Interviewer: How does a small helical binder grip strands that offer greasy aromatic rings, bordered by loops full of charge? That is the problem on this VOC domain-containing protein from Streptomyces.

The target: MPLQMELVAITLDCPDPLALAAFYQQATGFEPHPKSDAEFAGLNREDGLFIGFQRVEDYRAPSWPGQIVLQQLHICFKVVESLDEAEARLLELGAGKPDHQPHGDRARVLTDPAGHPFCIDTR

The starting 64-residue minibinder: SMREYLARTMPELERDADEFSRRYGPNSAPARALVGILATARSSPKEKAVLNIAQDIVERVRAQ

A model of the two together, with the target as the first chain:
Amino acid sequence: MPLQMELVAITLDCPDPLALAAFYQQATGFEPHPKSDAEFAGLNREDGLFIGFQRVEDYRAPSWPGQIVLQQLHICFKVVESLDEAEARLLELGAGKPDHQPHGDRARVLTDPAGHPFCIDTR
Amino acid sequence: SMREYLARTMPELERDADEFSRRYGPNSAPARALVGILATARSSPKEKAVLNIAQDIVERVRAQ
Repeated sequence: MPLQMELVAITLDCPDPLALAAFYQQATGFEPHPKSDAEFAGLNREDGLFIGFQRVEDYRAPSWPGQIVLQQLHICFKVVESLDEAEARLLELGAGKPDHQPHGDRARVLTDPAGHPFCIDTR
Repeated sequence: SMREYLARTMPELERDADEFSRRYGPNSAPARALVGILATARSSPKEKAVLNIAQDIVERVRAQ
């Protein structure tokens, strides 16, 4: 039988916690924390999930899908907009779009301003 | 020292999280948020920055 576990927090490394938190806040609408600073910033989803952004020295962005700098994780967001609309907005906010797109028209991979890959999916 | 700060501050915030769980429910947004932030503080090298956020949440919830 599985354990009774809850996911309560995730943390991403980055060079600029305030900038990364601002990107995700503008993309998701999650609640920012006013005591966020240059060393650590955070957001909360409505249900209490905490998403943290911590500064690391000599930050190296993931080279995904390459394996020289491995991705830390691969977050997937469900979007209610079309993929074209959601992508256009995320690019406007500062996301990147890698050439490698393994899911065809089903989902798209973008990168956040720290270079972490993440997916958008309509389902 | 940072060790002394953590030894003093973490237990206080852990008691606050238990109080929020009892007062608002264990699945309430305030209780879950404080639990997640404290879990982050235990593993983050930016402990003071994370605990500043945690303390602010406690103050804001109590002011409601």

Designer: Structures and outcomes here are computed, not measured, with each effect drawn from comparing predicted interfaces. Initially, the binder's second and third helices cover target Phe40 and Phe50, and the third extends along the loop at target His33 to Lys35. Each candidate is judged against the parent, the best design so far.

Interviewer: Give me a call on R32Q with V50W: keep, cut or indifferent?

Designer: Cut; predicted binding worsens sharply, with no reliable pose. Glutamine cannot reproduce binder Arg32's salt bridge to target Glu6, and tryptophan may be too large where binder Val50 meets target Phe40. Either could be responsible.

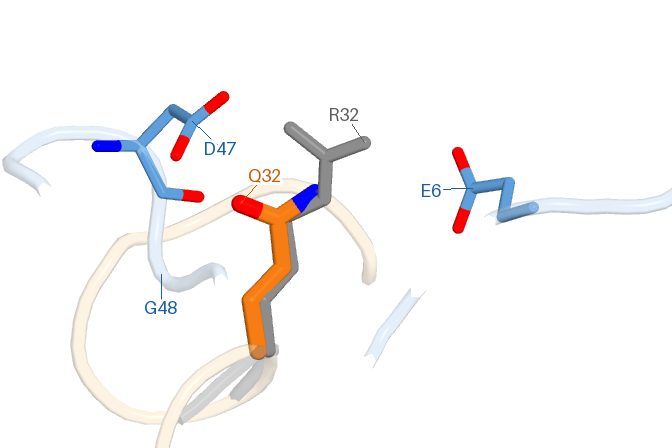
R32Q laid onto the parent's pose near target Glu6, Asp47 and Gly48, with the old side chain gray, the new orange and target residues blue. Each close-up shows one of several predicted models, with close polar atoms joined by dashes; only those that persist from model to model count as bonds in the text.

Interviewer: Is A29K with T40S bad news for binding?

Designer: Yes, predicted binding suffers badly, and the placement becomes uncertain. Binder Thr40 rests against target Phe40 and Phe50, and serine lacks its methyl group. Binder Ala29 only grazes target Glu46 to Gly48, so lysine's part is unclear.

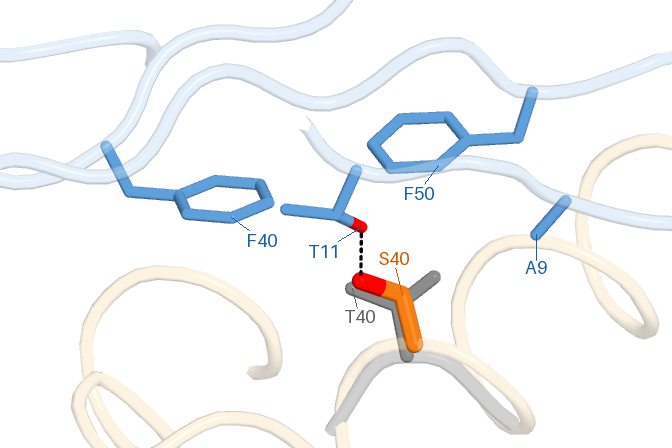
T40S beside target Phe40 and Phe50.

Interviewer: Does K46H with I53Y enhance affinity over the parent?

Designer: No, predicted affinity is greatly diminished, without a dependable pose. Histidine probably forfeits binder Lys46's salt bridge to target Glu39. Tyrosine may crowd the space binder Ile53 fills among target His33, Lys35 and Phe40.

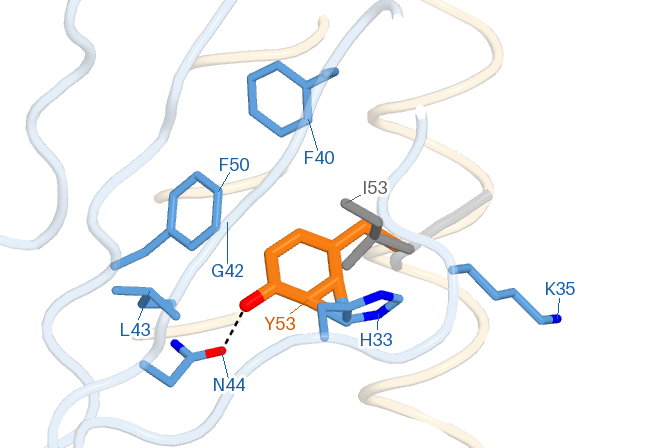
I53Y near target His33, Lys35 and Phe40.

Interviewer: Which way does affinity move with K46S and N52K?

Designer: Upward, in the prediction, making this the parent. In the binder's loop, Lys46 pairs with target Glu39 but sits near the like-charged target Arg55; serine instead hydrogen-bonds to target Gln54. On the third helix, Asn52 merely brushes target Lys35, whereas Lys52 forms a salt bridge with target Asp37. Moving the positive charge may keep an attraction while shedding a repulsion.

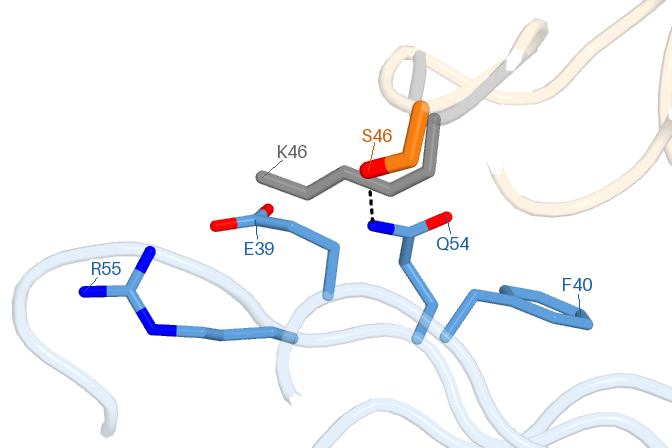
K46S with target Glu39, Gln54 and Arg55.

Interviewer: Predict the effect of A33Y, I37E and D56F on complex formation.

Designer: It is predicted to be strongly disfavoured, and no clear pose emerges. Glutamate brings charge where binder Ile37 touches target Phe50. Tyrosine adds bulk near target Asn44 and Gly48, and phenylalanine removes an acid beside target Lys35. All are plausible costs.

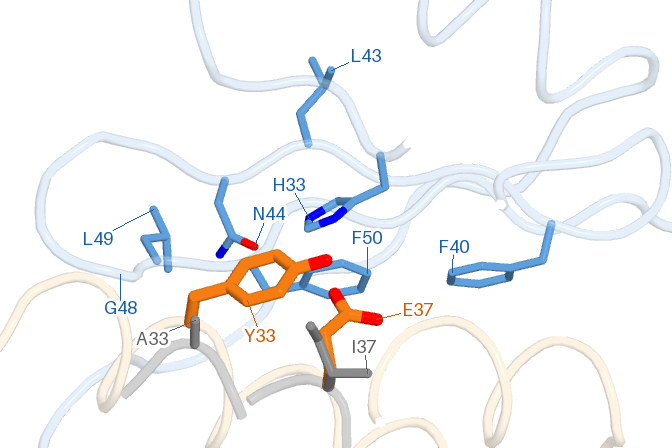
A33Y and I37E laid onto the parent's pose near target Asn44, Gly48 and Phe50.

Interviewer: Would you expect A29Q with I53L to help the binder engage?

Designer: No, predicted engagement is about the same, so the parent stays. Binder Gln29, like alanine, only skims the target. Leu53 keeps target His33, Lys35 and Phe40, trading Ser36 and Ala41 for Phe50, while binder Lys52 gains contact with target Lys35. A similarly sized hydrocarbon seems acceptable at 53.

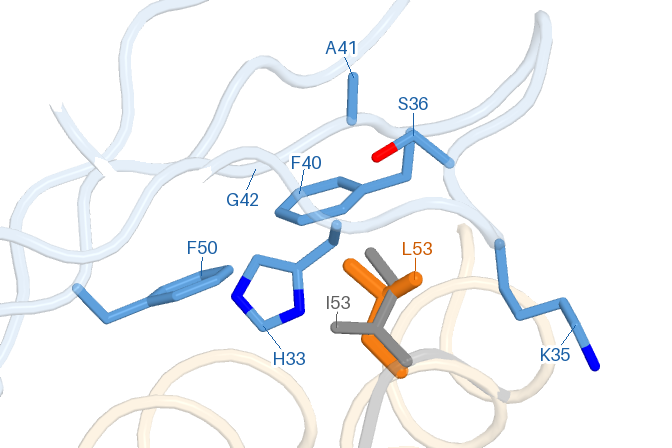
I53L among target His33, Lys35, Phe40 and Phe50.

Interviewer: Your call on R32K, I37Y and I53L?

Designer: Cut; modelled binding is far worse, with no trustworthy pose. Leucine was tolerated in the previous candidate, so suspicion falls on the others. Lysine may not match arginine's geometry against target Glu6, and tyrosine may overfill the space at target Phe50.

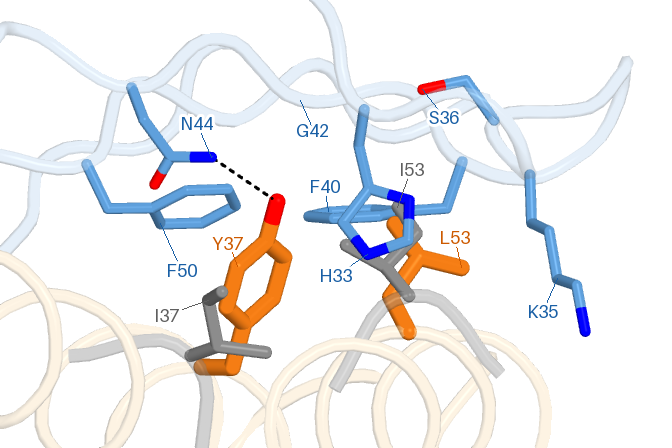
I53L and I37Y near target Phe40 and Phe50.

Interviewer: Is P11A with V35F bad news?

Designer: No, good news: predicted binding rises, and both edits carry forward. Binder Val35 has no stable contact, but phenylalanine reaches target Val8, plausibly burying more nonpolar surface. Binder Lys52 also settles against target Lys35. Binder position 11 makes no lasting contact either way, though alanine might steady the first helix.

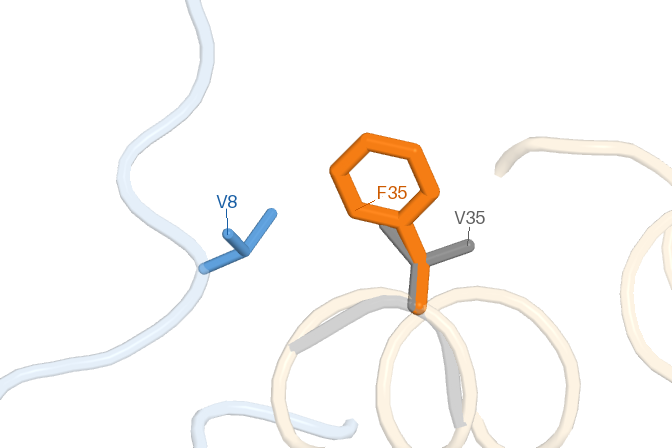
V35F beside target Val8.

Interviewer: Does A33S with S43H enhance affinity?

Designer: No, computed affinity is comparable, and neither is kept. Binder Ser33 hydrogen-bonds to target Asn44, which alanine barely reaches, while binder position 43 has no steady partner before or after. A new hydrogen bond need not bring a net gain.

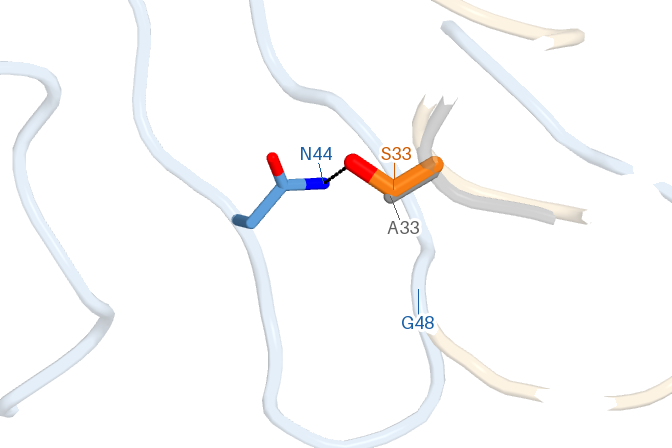
A33S near target Asn44 and Gly48.

Interviewer: Where does affinity go with A33D and I53M?

Designer: Steeply downward in the prediction, with the pose unresolved. Aspartate puts charge into what may be tight space by target Asn44 and Gly48. Flexible methionine may fit against target His33, Lys35 and Phe40 less well than branched isoleucine.

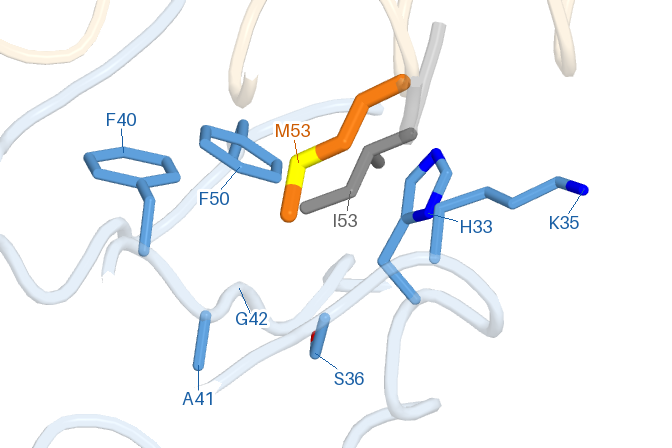
I53M near target His33, Lys35 and Phe40.

Interviewer: What do A33S, E47A and I57Y do to complex formation?

Designer: It is predicted to be favoured, giving a new parent. Binder Ser33 now hydrogen-bonds to both target Asn44 and the backbone of Gly48. Tyr57 replaces isoleucine against target His33, setting ring against ring, and binder Ile53 gains target Ser36 and Ala41. Binder position 47 has no steady contact in either form. A33S brought no gain alongside S43H, so its companions may matter here.

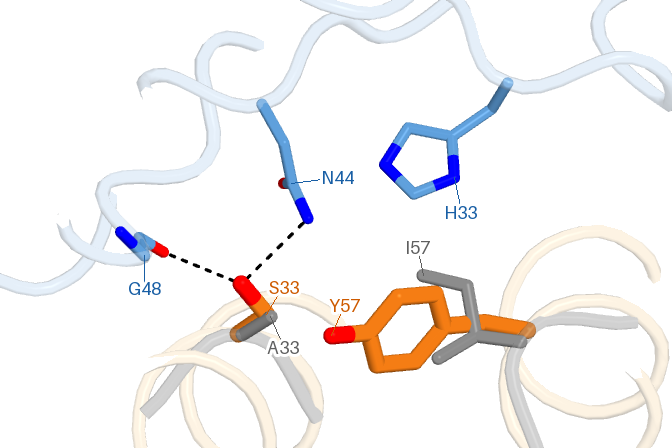
A33S and I57Y with target His33, Asn44 and Gly48.

Interviewer: Should S46A with Y57L help engagement?

Designer: No, it should hinder it greatly. Alanine loses the hydrogen bond to target Gln54, and leucine no longer holds target His33. Binder Ser33 also loses its bond to target Gly48, and binder Ile53 leaves target Ala41, suggesting a wider loosening.

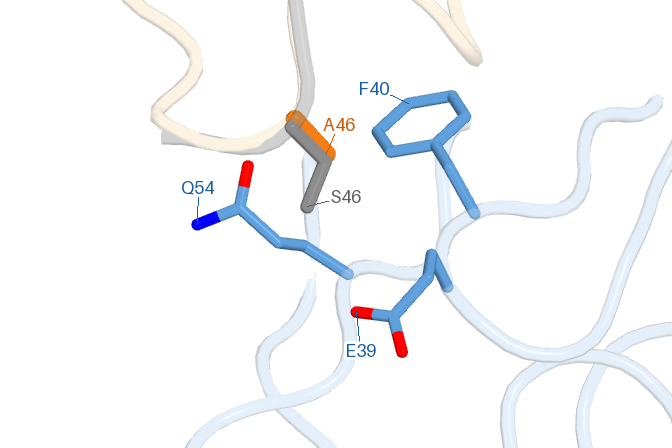
S46A near target Glu39, Phe40 and Gln54.

Interviewer: Keep or cut I53T with R60D?

Designer: Cut; predicted binding falls heavily, and no convincing pose remains. Threonine is smaller and more polar at the binder's broad contact with target His33, Lys35 and Phe40. Aspartate lacks the long chain that binder Arg60 lays on target Pro34.

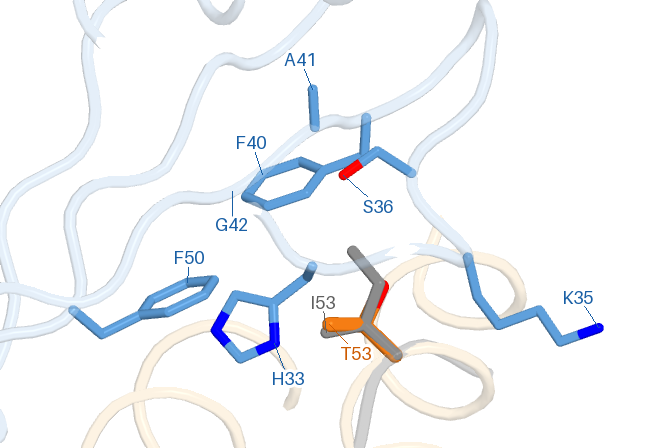
I53T laid onto the parent's pose near target His33, Lys35 and Phe40.

Interviewer: Does P45S with Y57I spell trouble?

Designer: Yes, predicted binding suffers severely. Binder Ser45 hydrogen-bonds to target Gln54, where proline rested, and Ile57 still touches target His33. Yet binder Ser33, Ile53 and Arg60 lose target Gly48, Ala41 and Pro34, respectively. Proline's rigidity or tyrosine's ring may help seat the binder.

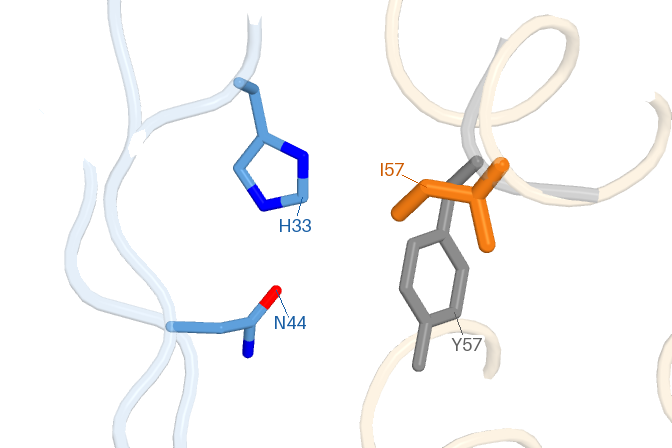
Y57I near target His33 and Asn44.

Interviewer: Is affinity enhanced by G36Q with Y57E?

Designer: No, it is predicted to be much diminished, with no settled pose. Binder Gly36 lies just off target Val8, Ala9 and Phe50, perhaps leaving little room for glutamine. Glutamate removes the ring facing target His33.

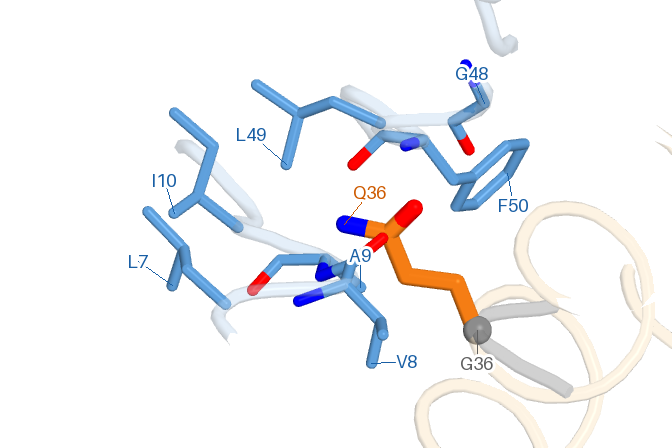
G36Q laid onto the parent's pose near target Val8, Ala9 and Phe50.

Interviewer: Which direction with G36N and Y57W?

Designer: Far downward, as modelled. Binder Asn36 gains contact with target Val8 and hydrogen bonds to the target backbone at Val8 and Gly48, but binder Ser33 loses both its hydrogen bonds. Trp57 only grazes target Glu31 and His33. The new bonds may come at the expense of overall fit.

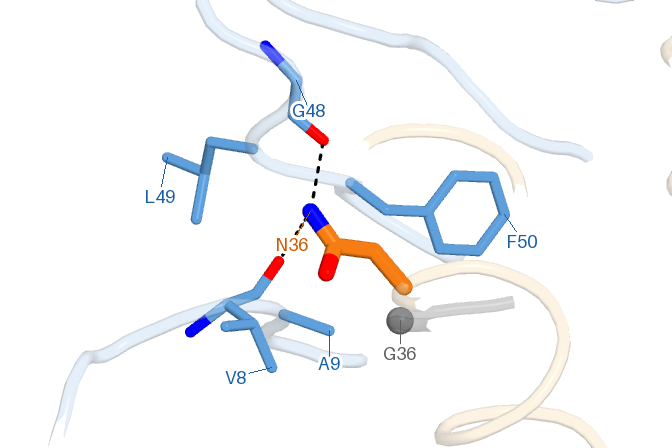
G36N beside target Val8 and Gly48.

Interviewer: Predict complex formation with A49L and V50M.

Designer: Strongly disfavoured in the prediction, with no credible placement. Binder Ala49 skirts target Asp37, Glu39 and Phe40, and binder Val50 sits on that same ring. Enlarging both may push the third helix away.

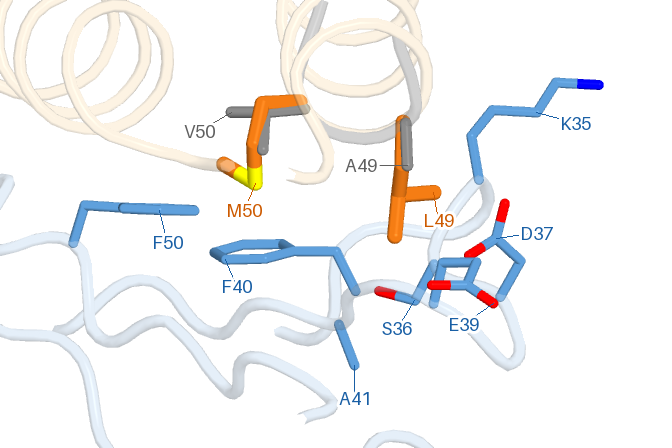
A49L and V50M laid onto the parent's pose near target Asp37, Glu39 and Phe40.

Interviewer: Which design comes out best?

Designer: The one carrying P11A, A33S, V35F, K46S, E47A, N52K and I57Y. Its interface is confidently modelled, and it is predicted to bind far better than the start.

Its sequence: SMREYLARTMAELERDADEFSRRYGPNSAPARSLFGILATARSSPSAKAVLKIAQDYVERVRAQ

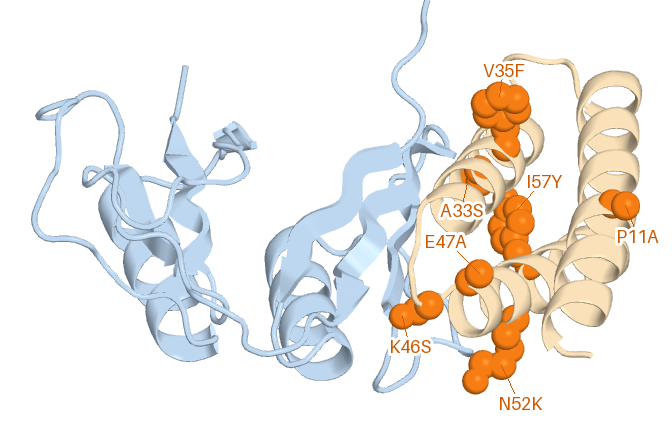
The final complex, target pale blue and binder pale orange, with side chains that differ from the start as orange spheres.

Interviewer: So what does this target want from a binder?

Designer: The predictions favour compact side chains over target Phe40 and Phe50: binder Ile37, Thr40, Val50 and isoleucine or leucine at 53. Around them, they favour aromatics, with binder Phe35 on target Val8 and Tyr57 on target His33, plus binder Pro45 against target Gln54 and Arg60 along target Pro34.

The preferred polar contacts are binder Arg32 with target Glu6, Lys52 with target Asp37, Ser33 with target Asn44 and Gly48, and Ser44 and Ser46 with target Gln54.

Since edits came in groups, individual effects remain inferences. Still, the predictions argue against extra bulk at binder positions 36, 49 and 50, bulk or charge at 33 and 37, and trimming the nonpolar surface at 40 and 53.